A glutamine flanked by leucines and an isoleucine lies at the middle of a mostly helical site on the target, a DUF47 family protein from Candidatus Woesearchaeota archaeon.

Target sequence: MQIHDSLKRQEMSKKITRIVQSWVQDMLHDVEKAIRDLQNGSDGKAKEVIHDFIAKDEKELVLIEAQVRLDEHDQGLLRQNSDVITLKQLAELALLELDNKEEKAALVLLQKMQMLAAEVEEVEMSML

Starting minibinder, 92 residues: MSEERLEEIKEEADELKDKAADVLEDPDVDDDTIAEVFAEVADAARDLFRIAKSASSDDSRPIRRIGRDLAYVAYVLALARLLRRRRRRRRR

A model of the two together, with the target as the first chain:
């Protein structure tokens, strides 16, 4: 019945928004720390922070990807998924640049992460 | 990696950048089209990061540059989708 399907979809949308909201709030804290670590010359600490963040909450983020496959025209869900993908890619590239001793490139990538994550947080807070 | 392989990678990346630019310049583009271009760009960036991660430091540098360009394009596409949502909210 359409009413039950609508309620089930609304519940999933709220769950995904809470996952993204929590994940991006944690990311903002971590990226600010990683930026400070790089500016203080503590590249090893920055890499550790980025590595731990990338490994975090993988199971919950997979739920978002799975839900996109079920609701492939839901623009809010597609945006949330693309935001997660982009932020993870920036973090992974920042870590790769640090592995190659490119500290300035890594810093720029972390600063772009910070900018995008702040925008994502604003949008996700407005949805609840 | 051969110079020919690297040039092919760069040409494919340039095609994706051009496709993304067309999408970003078109105010009438639908969200499904933006999502499709985003997926292509993000997938290409991920593939290049894998290649760069397995390459030597010298070989990885040009691949990392191309991958970084594509990651920045994905970033711009993601940001554009957020800003399109903001504009719709402001116009109520």
């Amino acid at each position: 019945m359409q009413i039950h399907d609508s309620l089930k979809r609304q519940e999933m949308s709220k769950k995904i928004t809470r996952i993204v909201q929590s994940w991006v709030q944690d990311m903002l804290h971590d990226v600010e720390k990683a930026i400070r670590d790089l500016q203080n010359g503590s590249d090893g600490k920055a890499k550790e922070v980025i590595h731990d963040f990338i490994a975090k909450d993988e199971k919950e983020l997979v739920l978002i990807e799975a839900q996109v496959r079920l609701d492939e025209h839901d623009q809010g869900l597609l945006r949330q998924n693309s935001d997660v993908i982009t932020l993870k890619q920036l973090a992974e590239l920042a870590l790769l640049e640090l592995d190659n001793k490119e500290e300035k490139a890594a810093l720029v990538l972390l600063q772009k992460m910070q900018m995008l994550a702040a925008e994502v947080e604003e949008v996700e807070m407005s949805m609840l | 990696m051969s110079e020919e392989r690297l040039e092919e990678i760069k040409e494919e990346a340039d095609e994706l950048k051009d496709k993304a630019a067309d999408v970003l310049e078109d105010p009438d583009v639908d969200d499904d089209t933006i999502a499709e271009v985003f997926a292509e760009v993000a997938d290409a960036a991920r593939d290049l990061f894998r290649i760069a991660k397995s390459a030597s430091s010298d070989d990885s540098r040009p691949i990392r540059r191309i991958g970084r360009d594509l990651a920045y394009v994905a970033y711009v596409l993601a940001l554009a989708r957020l800003l399109r949502r903001r504009r719709r909210r402001r116009r109520r």

All structures and effects on binding here are computed, not measured. Mutations are always in the binder, and each mutant is compared with its parent, the best design so far.

If the parent acquires F49->R/R86->E, which way does binding move?

Result: Sharply downward, the prediction says. In the parent, F49 rests on target Q89 and L93, and R86 pairs with target E119 and E122. The mutant cannot be placed reliably. Either charging a hydrophobic contact or setting an acid against acids could be responsible.

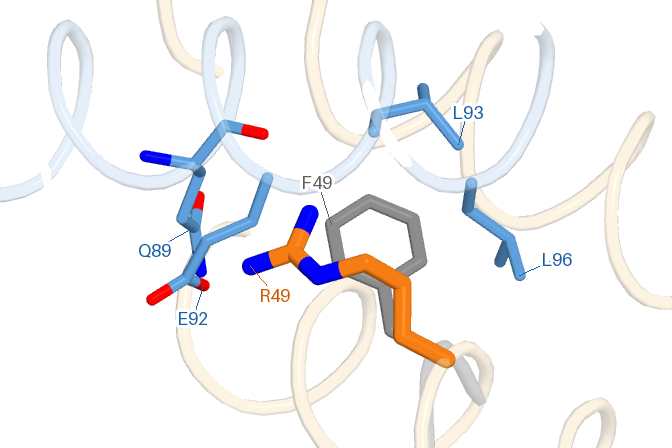
F49->R overlaid on the parent's pose, with the old side chain gray, the new one orange, and target Q89, E92, L93 and L96 blue. In every panel, a dashed line is a polar contact in that particular model; the description keeps to bonds found in a majority of the models.

Does F38->L improve recognition of the target?

Result: No, predicted recognition is far worse. F38 lies against target S82 and I85, and with leucine no dependable pose emerges. Both are hydrophobic, so the ring's size or shape probably matters.

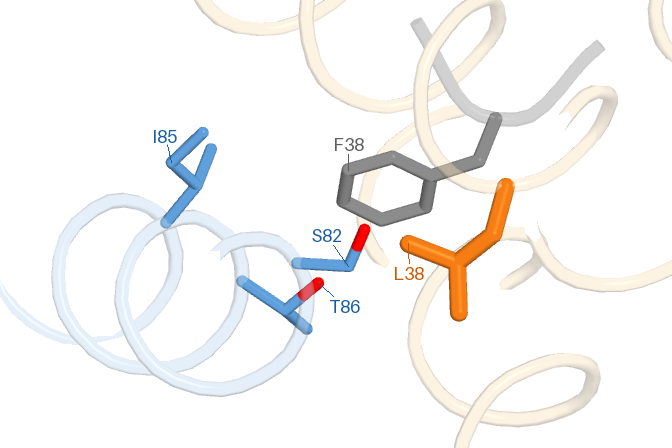
F38->L beside target S82, I85 and T86.

Briefly: Y72->V/A78->M and binding?

Result: Severely impaired, as modelled, with no convincing pose. The parent's Y72 meets target L109 and K112, while A78 only grazes target D83, T86 and L116. Valine may be too short or methionine too bulky; this mutant cannot separate the two.

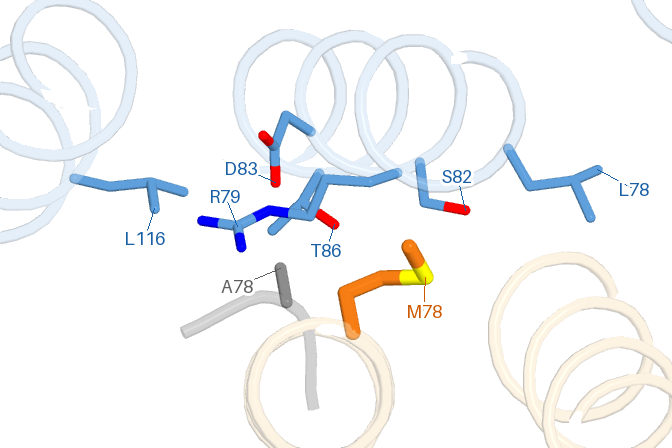
A78->M among target S82, D83, T86 and L116.

Suppose the parent takes on Y75->F: where does binding go?

Result: Upward, by prediction, and this mutant becomes the parent. Both rings lie on target K112 and L116, and binder R64 loses a hydrogen bond to target N100, so contacts alone do not explain the gain. Plausibly, a hydroxyl is costly to bury on this largely nonpolar patch.

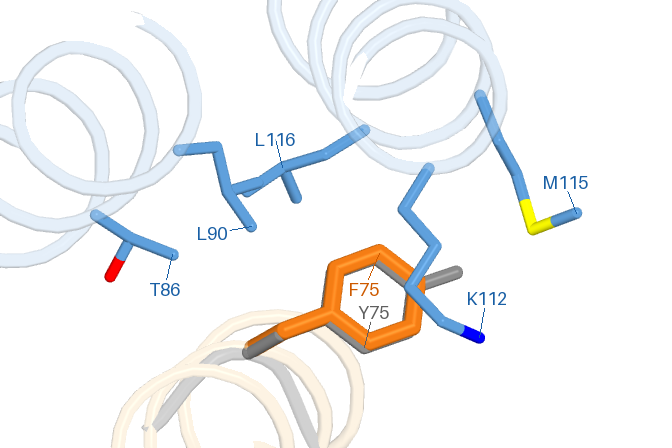
Y75->F near target K112, M115 and L116.

Does A78->D/L79->R confer better recognition?

Result: No, computed recognition worsens. D78 trades contact with target L116 for a hydrogen bond to target S82, close to the negative D83. R79 on the binder adds a salt bridge to target E119, but binder R68 and Y72 leave target L109, and binder L82 leaves E119. The new polar bonds may not repay the lost packing.

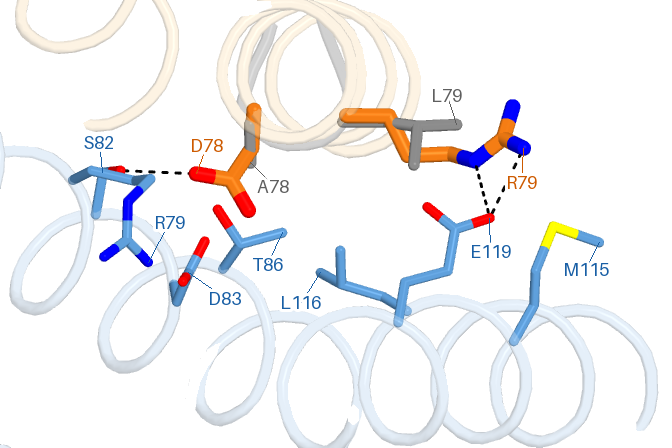
A78->D/L79->R with target S82, D83, L116 and E119.

In short, what does A78->D alone do to binding?

Result: Essentially nothing is predicted to change, and the parent stays. The aspartate again bonds to target S82, perhaps offsetting repulsion from target D83. The previous loss therefore seems to need L79->R, alone or in combination.

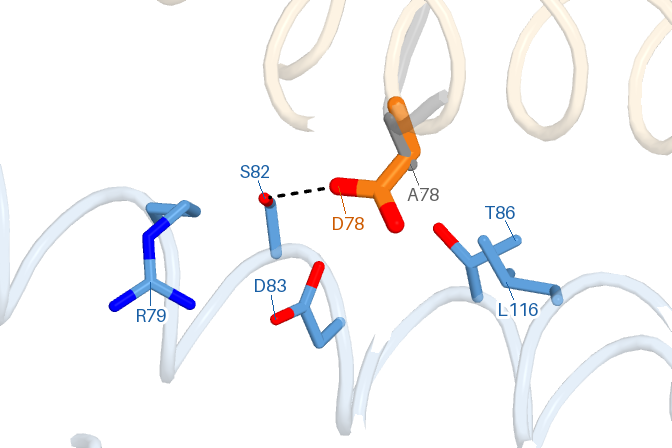
A78->D beside target S82, D83 and T86.

Were the parent to acquire D18->R/A74->V, how would binding shift?

Result: It is expected to rise, and both mutations carry forward. A74 hardly reaches target T86 and Q89, whereas valine settles on T86, as binder A78 now does too. Position 18 has no lasting target contact either way, so better filling at 74 is the likelier cause, though it is not isolated.

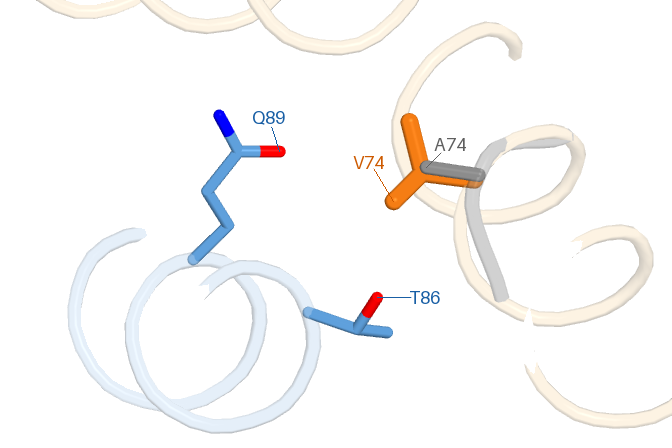
A74->V facing target T86 and Q89.

Is the target recognized better with F38->Y/A52->K?

Result: No, modelled recognition falls steeply. Y38 only brushes the target where F38 sat against S82 and I85, while K52 reaches target L96. The binder shifts, losing hydrogen bonds to target Q75, Q89 and N100. Either the added hydroxyl or the longer side chain could displace it.

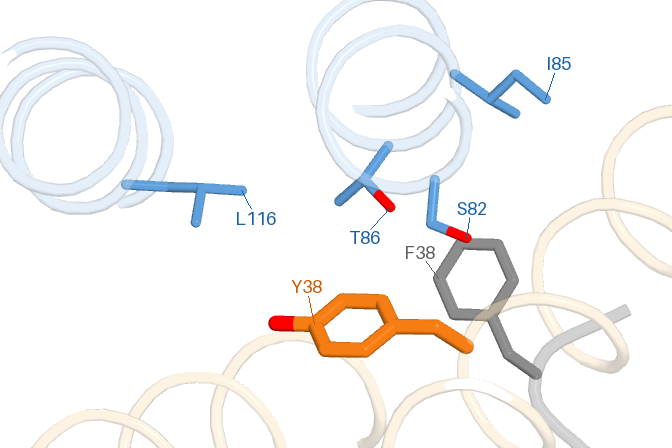
F38->Y near target S82, I85, T86 and L116.

Briefly: R64->S/Y72->H and binding?

Result: Much weaker, by prediction. R64 lies along target L96 and N100 and forms a salt bridge with E97; serine offers only a hydrogen bond to E97. H72 likewise replaces packing on target L109 and K112 with a hydrogen bond to K112. Small polar contacts seem poor substitutes, though each mutation's share is unknown.

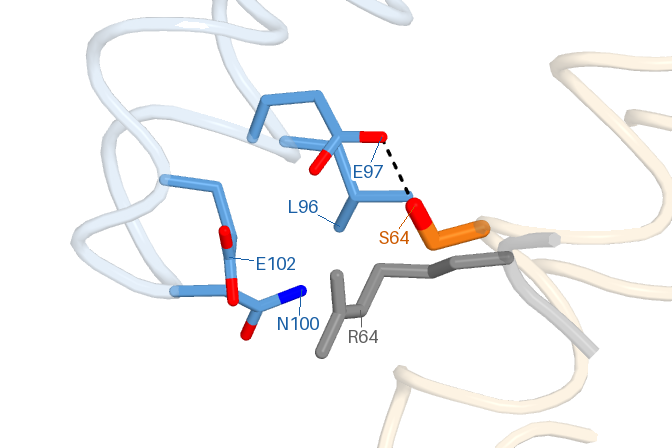
R64->S with target L96, E97 and N100.

If A45->L/F49->Y enters the parent, which way does binding move?

Result: Upward in the model, making this the new parent. Where alanine scarcely reached, L45 covers target Q89 and L93, the former partners of F49. Y49 now lies on target E92 and L96. The pair appears to spread packing along the target helix, and neither earns the credit alone.

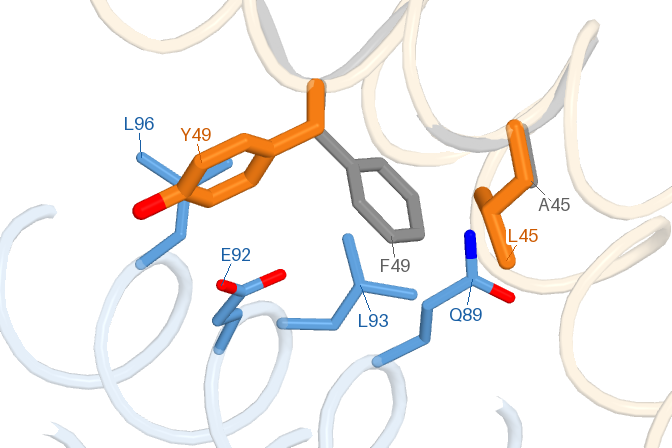
A45->L/F49->Y against target Q89, E92, L93 and L96.

Does R46->Q/L79->R improve recognition?

Result: No, predicted recognition declines. Q46 engages target I85 and Q89 more than arginine did, but position 79 loses its hold on target E119. The pose shifts, taking binder D31 off target Q75 and binder F38 off target S82, which may outweigh the new contacts.

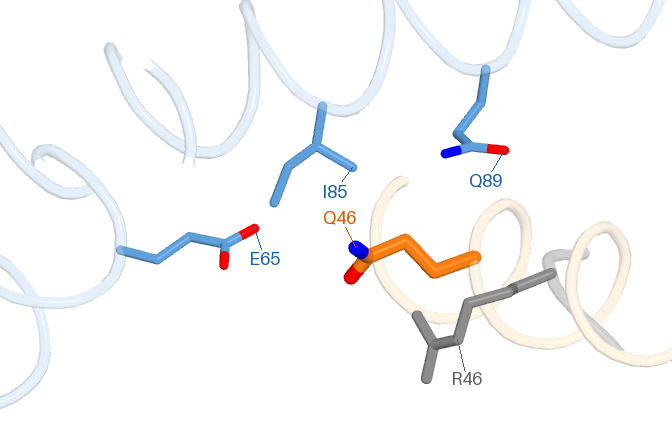
R46->Q near target E65, I85 and Q89.

In brief, how does D32->E/R81->L affect binding?

Result: The computed binding is about level, and neither mutation is kept. The hydrogen bond from position 32 moves from target Q75 to H73, and L81 touches target R79 as arginine did. Packing gains and losses elsewhere seem to cancel.

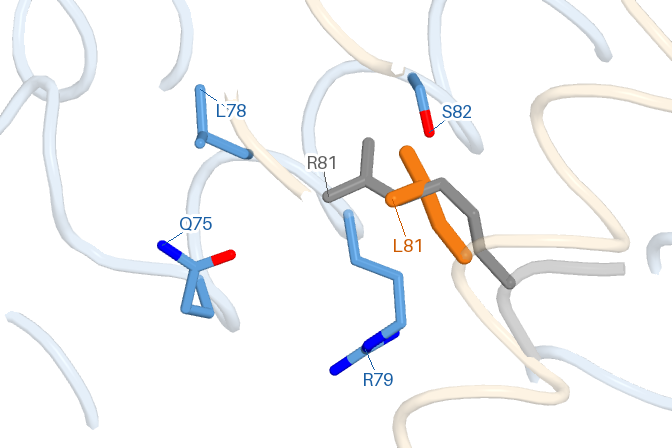
R81->L beside target L78, R79 and S82.

Suppose the current parent acquires A78->D/L79->R: where does binding go?

Result: Probably nowhere; the prediction stays flat and the parent stands. D78 bonds to target S82 and now also to the backbone of D83, while the new arginine pairs with target E119 and lies along M115. These extra contacts may explain why a pair that hurt an earlier parent is tolerated here.

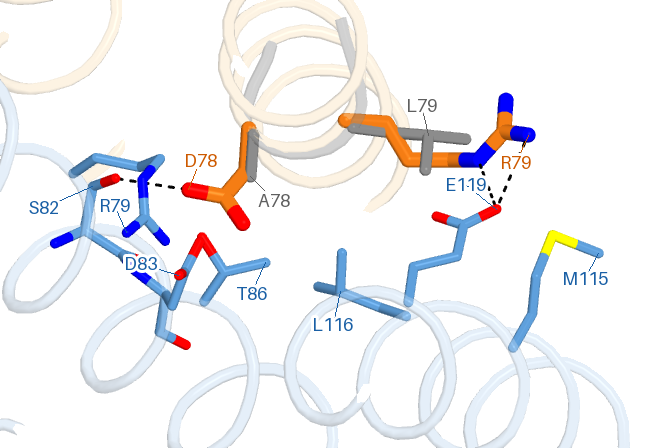
A78->D/L79->R among target S82, D83, M115 and E119.

Does A52->L confer better recognition?

Result: No, it is predicted to be far worse. Leucine presses on target L96, which alanine only skims, and the binder shifts, with D31 and D32 losing target Q75 and F38 losing target S82. The earlier mutant with lysine here also shifted, suggesting that bulk at 52 levers the binder out of place.

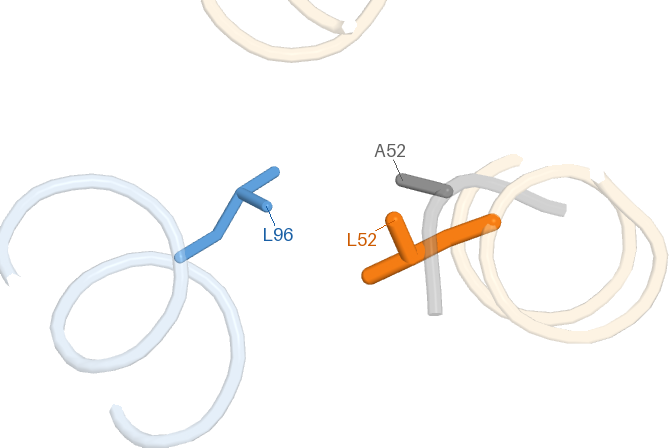
A52->L at target L96, with the parent overlaid on the mutant's pose.

Briefly: D32->E/L79->R and binding?

Result: No appreciable effect is predicted, so the parent remains. E32 again bonds to target H73 in place of Q75. The new arginine gains a salt bridge to target E119 as binder R86 loses its own, apparently an even exchange.

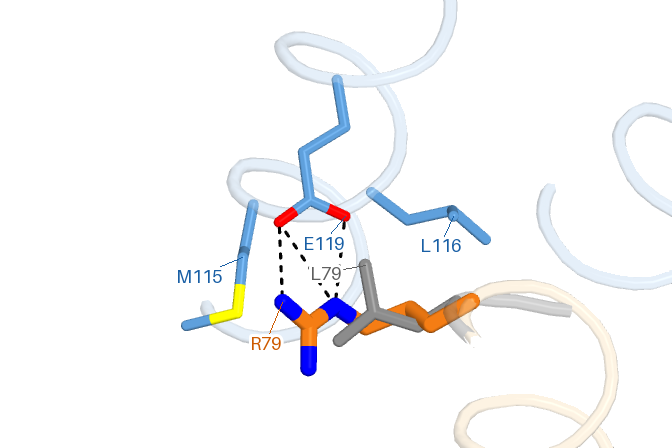
L79->R beside target M115, L116 and E119.

If the parent takes on R64->F/L82->G, how does binding shift?

Result: Far downward, by prediction, leaving no trustworthy pose. The parent's R64 spans target L96, E97 and N100, and its L82 nestles among target R79, E119 and V123. Phenylalanine cannot form the salt bridge to E97, while glycine removes a side chain and may loosen the helix; either could suffice.

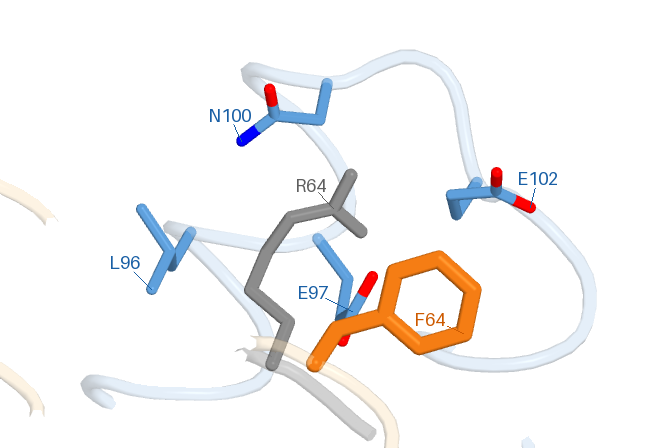
R64->F overlaid on the parent's pose, near target L96, E97, N100 and E102.

The best design carries D18->R/A45->L/F49->Y/A74->V/Y75->F. It is predicted to bind far better than the starting design, with a confidently modelled interface.

Final sequence: MSEERLEEIKEEADELKRKAADVLEDPDVDDDTIAEVFAEVADALRDLYRIAKSASSDDSRPIRRIGRDLAYVVFVLALARLLRRRRRRRRR

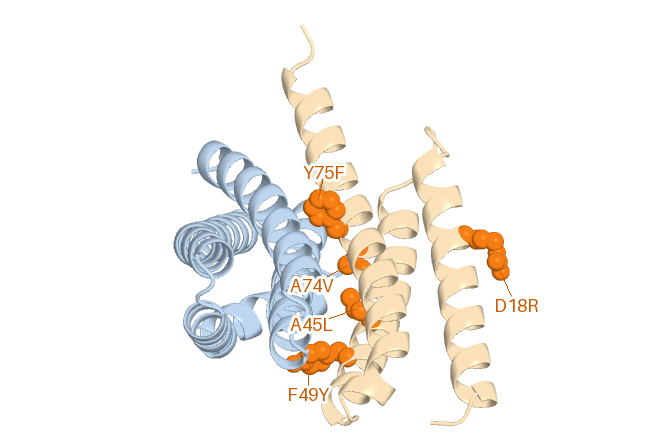
The final complex, with the target pale blue, the binder pale orange and the mutated side chains as orange spheres.

For this target, the predictions favor close packing from the binder's second and third helices. They prefer phenylalanine at 38, against target S82 and I85, and at 75, against target K112, M115 and L116; single mutations support both choices. Paired mutations support leucine at 45 with tyrosine at 49, covering target Q89, E92, L93 and L96, and valine at 74 on target T86.

Around this core, the favored design keeps binder R64 and R68 paired with target E97, and binder R86 with target E119 and E122. It also keeps Y72 on target K112 and L82 on target V123, although the mutants that replace R64, Y72, L82 or R86 all carry a second change. The predictions argue against bulk at 52 and a smaller side chain at 38, and show no benefit from extra charges at 78 and 79, even when these form new hydrogen bonds or salt bridges.